The target is YcnE, a putative monooxygenase from bacteria. Its binding site combines helices, strands and a loop, with hydrophobic side chains lying among polar and charged ones.

Target sequence: METTAVKNREDKTGVTFNAYYRVHPDDRQKFIDAVADHIPYTAAQPGCVFYVFAADILDPNTFHLSEGWEDEEAITIHHDSAPFREALNEVMTSVRILDHQGQRYEIAAHADGSPPGGVTVTA

Starting binder, 63 residues in three helices: MTKQEIYEEIVKSLGSILSELQREAGEENTEEVRKKIKETFDLAMKVIDESGNSKLAEHLFFH

Predicted structure:
């Protein structure tokens, strides 16, 4: 009997971005509407590992963006895409962003993300 | 400065202007301020397109 080997999918994130956006209270829903239409499209793009906006528990007008990309080619495709360009235009021109910051990180090591009694990070 | 370094500095400068205009709109959201934001954003995107380096969009604070 031949056993079918199922490859466990390793997290392929090579680059991650973390950002926050503090939105004018009167524009909160406008921000949500501007980004919600494009989140599933972006998450489905080749090389997107994750793409998530979340509201800050302590300040509901601050939104955190977490995104993971396999490589620079995936990021370039994303930045060149019409849905990204449209969302950026809509946010930039329709939403008052009072404060923001973001950072890019290049992933040096992966682990399975579950803390066993001894998770080891591989270089 | 190389041509790519010049493009990067231009996009960074336009991003700073956009942030300032967004702060101004937060204080008083006039049609004039919104027009300036739109024009500045369109210019930044045009410069990014001319550079051939879409990575420069990272300087506009939205990914």
């Amino acid at each position: 009997m031949e056993t079918t080997a199922v490859k466990n999918r390793e997290d392929k994130t090579g680059v991650t971005f973390n950002a926050y956006y503090r939105v004018h209270p009167d524009d909160r829903q406008k921000f949500i509407d501007a980004v919600a239409d494009h989140i599933p499209y972006t998450a489905a793009q080749p090389g997107c590992v994750f793409y998530v906006f979340a509201a800050d528990i302590l300040d509901p007008n601050t939104f955190h963006l977490s995104e993971g990309w396999e490589d620079e080619e995936a990021i370039t495709i994303h930045h060149d895409s019409a849905p990204f360009r449209e969302a950026l235009n809509e946010v930039m021109t329709s939403v008052r962003i009072l404060d923001h910051q973001g950072q890019r990180y290049e992933i040096a090591a992966h682990a399975d993300g579950s803390p066993p009694g001894g998770v080891t990070v591989t270089a | 400065m190389t041509k790519q370094e010049i493009y990067e500095e231009i996009v960074k400068s336009l991003g700073s202007i956009l942030s300032e205009l967004q702060r101004e709109a937060g204080e008083e959201n006039t049609e004039e301020v919104r027009k300036k934001i739109k024009e500045t954003f369109d210019l930044a995107m045009k410069v990014i397109d001319e550079s051939g380096n879409s990575k420069l969009a990272e300087h506009l604070f939205f990914h």

Every structure and outcome here comes from computation, and none from measurement.

In the starting model, the binder's first helix meets the target around Met92 and Ile97, its second lies against target Arg85 and Leu88, and its third reaches target Glu72 and Arg104. The binder's tail settles near target Tyr21 and Phe53. Each variant is compared with the working design, meaning the best design so far.

## Variant 1: Q22V and G26L

With Q22V and G26L in the first helix, the modelled interaction gets weaker. Binder Gln22 normally hydrogen-bonds to the backbone of target Met92 and Ile97, while binder Gly26 grazes target His24, Arg96 and Leu98. Valine's side chain cannot form such bonds, and leucine adds bulk. Either could matter, but the variant cannot be placed reliably on the target, and both swaps are dropped.

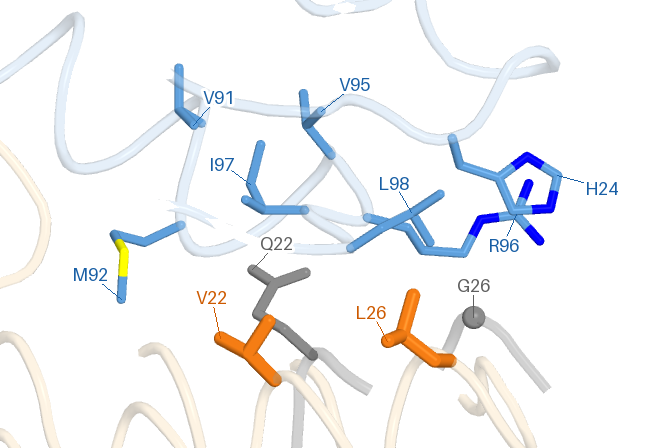
Q22V and G26L near target His24, Met92, Arg96 and Ile97, with old side chains gray, new ones orange and target residues blue. Each close-up shows one of several predicted models, with close polar atoms joined by dashes; the text counts only contacts that most of the models share.

## Variant 2: Q22E

The single swap Q22E makes the modelled interaction much weaker. No dependable binding arrangement emerges, so the explanation is an inference. Glutamate has nearly the shape of glutamine, but it cannot donate hydrogen bonds to the target's backbone carbonyls, and its charge would be costly to bury against target Ile97. Gln22 stays.

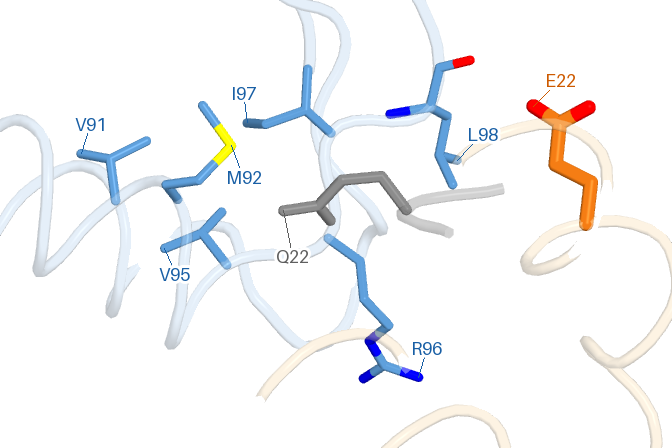
Q22E overlaid on the earlier design's pose, beside target Met92, Val95 and Ile97.

## Variant 3: K55N

When the third helix takes K55N, the modelled interaction gets stronger. Binder Lys55 forms a salt bridge with target Glu72 but also lies near the positive charge of target Arg104. The shorter, neutral asparagine hydrogen-bonds to target Glu72, Thr76 and His79 and rests against that histidine. Next door, binder Ser54 gains a hydrogen bond to target Asp80. This polar network appears to outweigh the salt bridge, and K55N joins the working design.

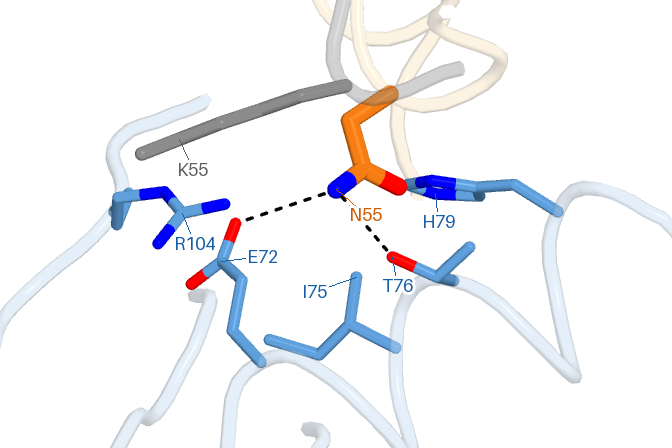
K55N among target Glu72, Thr76, His79 and Arg104.

## Variant 4: F61P and H63N

The tail swaps F61P and H63N together strengthen the modelled interaction. Binder Phe61 lies against target Tyr21, Leu88, Val91, Met92 and Ile97, whereas proline meets target Met92 and His100. Binder His63 makes only glancing contacts, but asparagine hydrogen-bonds to target Glu67 and His79, with backbone hydrogen bonds to target Tyr21 and His78.

Between them, binder Phe62 gains contact with target Val35 and Phe84, although some packing is lost along the binder's helices. Proline may steady the tail while asparagine anchors its end, but their contributions cannot be separated. Both are carried forward.

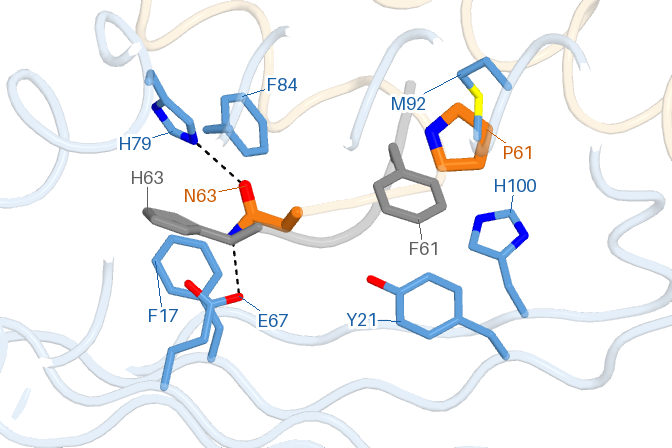
F61P and H63N with target Tyr21, Glu67, His79, Met92 and His100.

## Variant 5: N55K

Restoring lysine through N55K weakens the modelled interaction. The salt bridge to target Glu72 returns, at the cost of hydrogen bonds to target Thr76 and His79 and close packing along that helix. Binder Asn63 also loses its bond to target Glu67. Asparagine is thus preferred to lysine with either version of the tail, and it remains.

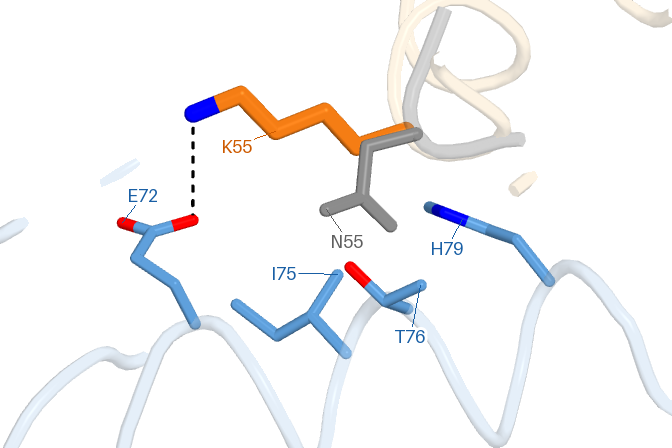
N55K beside target Glu72, Ile75, Thr76 and His79.

## Variant 6: D49E and N55Y

Combining D49E in the second helix with N55Y in the third leaves the modelled interaction much weaker. Binder Asp49 forms a salt bridge with target Arg85, but the longer glutamate finds no lasting partner despite having the same charge. Tyrosine still touches target Ile75 and His79, without asparagine's hydrogen bonds. The salt bridge from binder Glu58 to target Arg104 disappears too. Either swap could be responsible, and neither is kept.

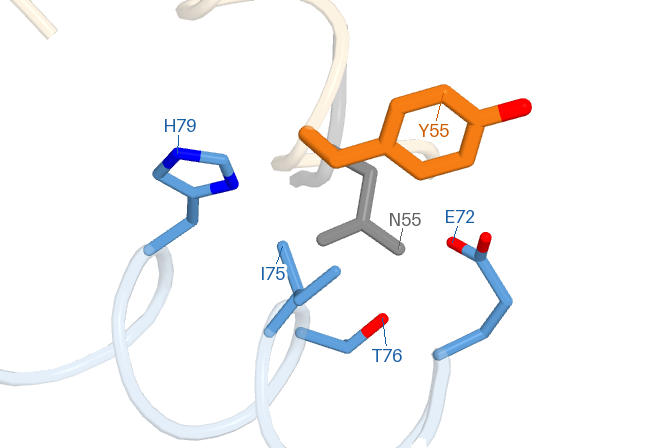
N55Y with target Glu72, Ile75, Thr76 and His79.

## Variant 7: N29L and N63H

With N29L in the loop after the first helix and N63H in the tail, the modelled interaction gets far weaker. Binder Asn29 rests against target Arg96, which leucine hardly reaches. Histidine at the binder's end keeps hydrogen bonds to target Glu67 and His78 and meets target Phe17, but loses the bonds to target Tyr21 and His79. New contacts elsewhere evidently do not compensate. The loss cannot be assigned to one swap, and both are discarded.

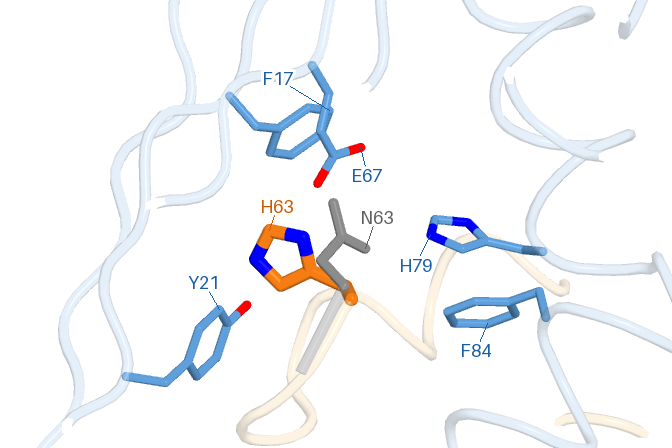
N63H near target Phe17, Tyr21, Glu67 and His79.

## Variant 8: A57V

A57V, in the third helix, makes the modelled interaction much stronger. Alanine touches target His79, and valine keeps that contact while extending to target Phe84. Binder Leu18 and Glu58 regain contact with target Met92 and His79, respectively, though binder Phe62 parts from target Phe84 and Ala87. Valine's branched side chain probably fills a gap beside the aromatic rings, burying more nonpolar surface. The working design adopts it.

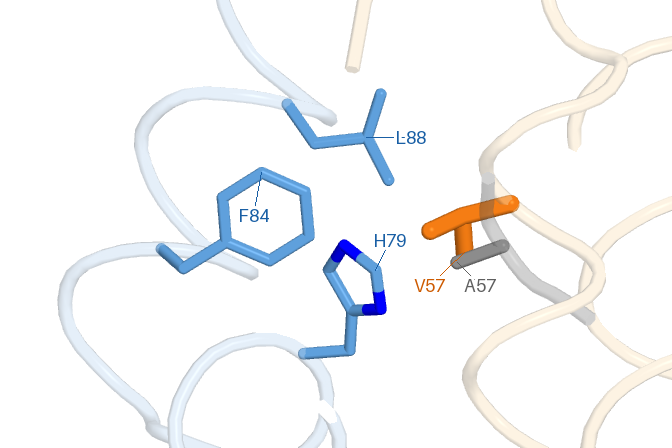
A57V beside target His79, Phe84 and Leu88.

## Variant 9: N29D and N63H

Pairing N29D with N63H leaves the modelled interaction essentially unchanged. Aspartate maintains the contact with target Arg96 and adds a salt bridge to it. Binder Asn63, which in the current model retains only its backbone hydrogen bond to target Tyr21, gives way to a histidine lying against target Phe17. The effects may both be small, or they may cancel. Histidine is therefore tolerated here in at least one setting, but neither swap is adopted.

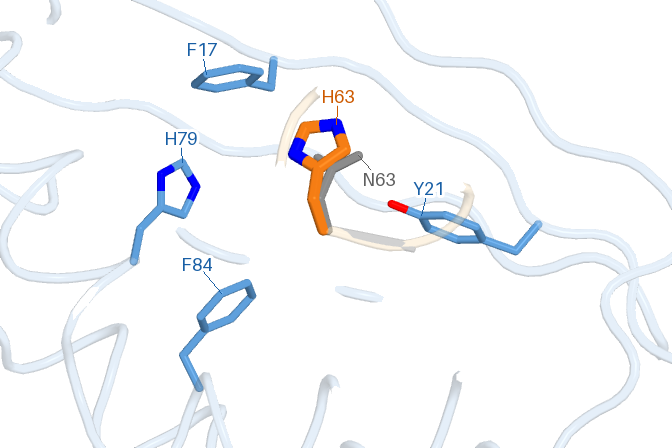
N63H with target Phe17, Tyr21, His79 and Phe84.

## Variant 10: Q22W and N63V

After the swaps Q22W and N63V, the modelled interaction is much weaker. Tryptophan spreads across target Val91, Met92, Ile97 and His100, keeping hydrogen bonds to the target backbone at Met92 and Val95 but losing the one at Ile97. Valine preserves the backbone bond to target Tyr21, while binder Leu60 loses touch with target Leu88. These modest changes do not readily explain so large a drop, and the pair is set aside.

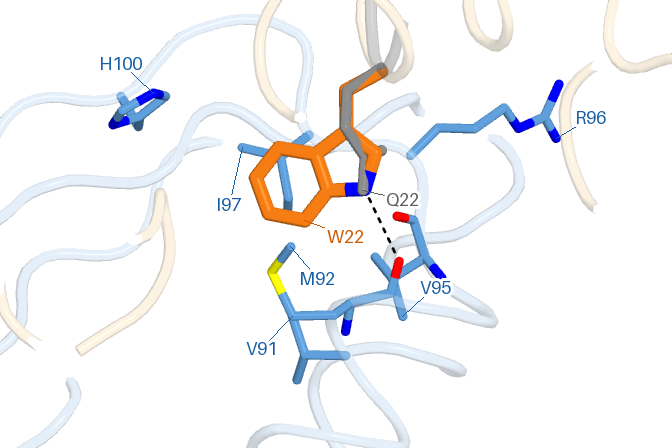
Q22W among target Val91, Met92, Val95, Ile97 and His100.

## Variant 11: K38Q

Under K38Q, in the second helix, the modelled interaction holds about steady. Lysine only brushes target Thr93 in the working design, whereas glutamine settles against it. Neither the closer contact nor the removal of a charge seems to count for much here, so Lys38 stays.

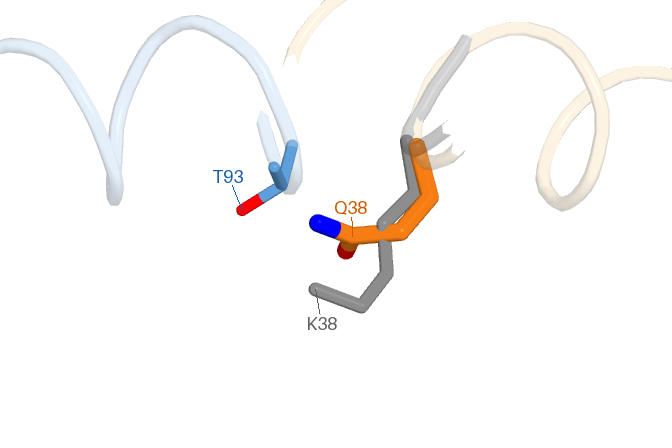
K38Q next to target Thr93.

## Variant 12: E58F

The third-helix swap E58F makes no appreciable difference to the modelled interaction. Glutamate lies against target Phe17 and His79 and forms a salt bridge with target Arg104. Phenylalanine keeps only the Phe17 contact, while binder Gln22 gains one with target Arg96. Aromatic packing may offset the lost charge pair. The working design retains Glu58.

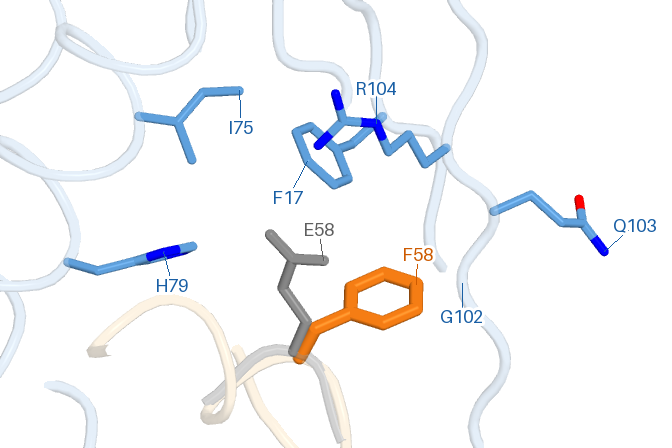
E58F near target Phe17, His79 and Arg104.

## Variant 13: F62Y

Adding a hydroxyl to the tail through F62Y makes the modelled interaction far weaker. Binder Phe62 occupies a hydrophobic pocket formed by target Tyr21, Phe31, Val35, Phe53, Leu88 and Val91. The variant's placement is too uncertain for its contacts to be read. Plausibly the pocket offers the hydroxyl too little room or no hydrogen-bond partner. The swap is rejected.

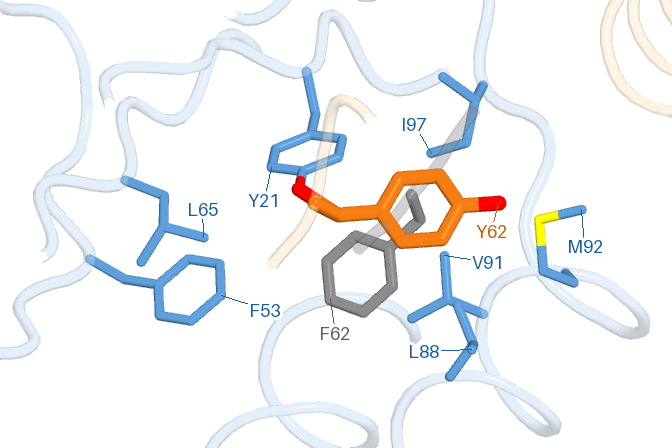
F62Y with target Tyr21, Phe53, Leu88 and Val91.

## Variant 14: F62L

With F62L, the modelled interaction gets weaker. Leucine still meets target Tyr21, Phe53, Leu88 and Val91, but falls short of target Phe31 and Val35. The tail's backbone hydrogen bonds rearrange, and binder Leu60 leaves target Leu88. Leucine is suitably nonpolar but seems too small to fill the pocket, so phenylalanine remains.

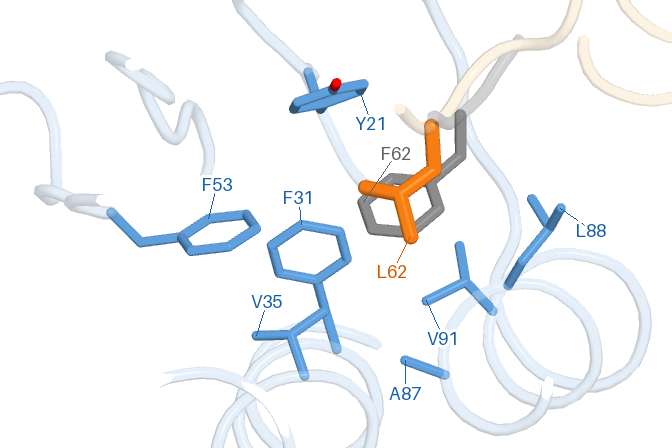
F62L among target Tyr21, Phe31, Val35, Phe53 and Leu88.

## Variant 15: F62D and N63R

Placing charges in the tail with F62D and N63R greatly weakens the modelled interaction. The prediction gives no trustworthy arrangement for either residue. Aspartate would be expensive to strip of water and bury where binder Phe62 sits, making it a likely cause, although arginine may also disturb the backbone bond to target Tyr21. Neither is carried forward.

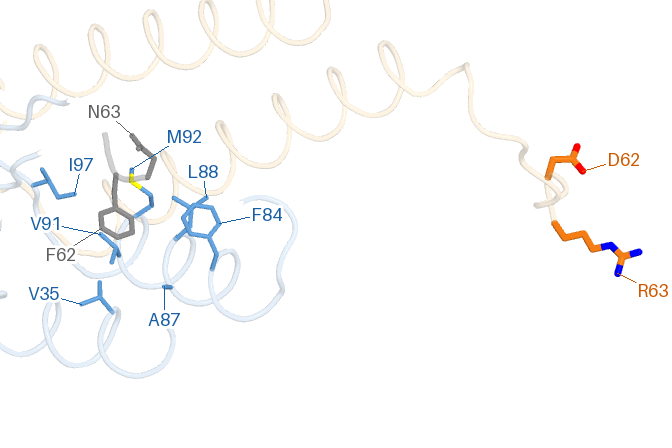
F62D and N63R overlaid on the earlier design's pose, near target Val35, Phe84, Leu88 and Val91.

## Variant 16: F62V

The swap F62V yields a weaker modelled interaction. Valine keeps target Tyr21, Leu88 and Val91 and picks up target Met92, but loses target Phe31, Val35 and Phe53. Binder Gln22 and Ile37 also gain packing against target Met92, apparently too little to make up for a partly empty pocket. Phe62 is retained.

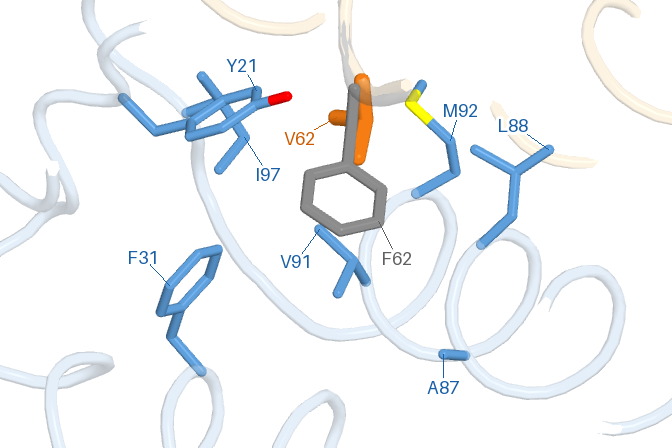
F62V with target Tyr21, Phe31, Leu88, Val91 and Met92.

## The final design and what the target favors

The best design carries K55N, A57V, F61P and H63N, and its modelled interaction is much stronger than that of the starting binder.

Final sequence: MTKQEIYEEIVKSLGSILSELQREAGEENTEEVRKKIKETFDLAMKVIDESGNSNLVEHLPFN

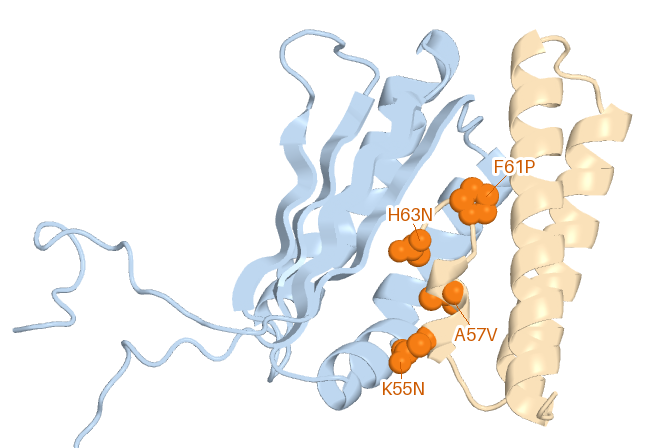
The final complex, with the target pale blue, the binder pale orange and side chains that differ from the start shown as orange spheres.

The predictions favor a hydrophobic anchor supported by well-placed polar groups. Binder position 62 is best served by phenylalanine, which fills the pocket around target Tyr21 and Phe53, and position 57 by valine, which reaches target Phe84. Binder Leu18, Phe41, Met45 and Leu60 extend the nonpolar surface over target Leu88 and Met92, though no variant tests them.

Neutral amides suit the polar sites: binder Gln22 against the target backbone from Met92 to Ile97, and binder Asn55 against target Thr76 and His79. In the tail, Pro61 and Asn63 are favored as a pair. Binder Asp49 supplies a salt bridge to target Arg85 whose separate value is untested, while positions 38 and 58 tolerate the alternatives tried.

The predictions argue against glutamate at binder position 22, lysine at 55, and smaller or more polar side chains at 62. At positions 22 and 62, even a replacement of nearly the same shape can greatly weaken the modelled interaction when its chemistry differs.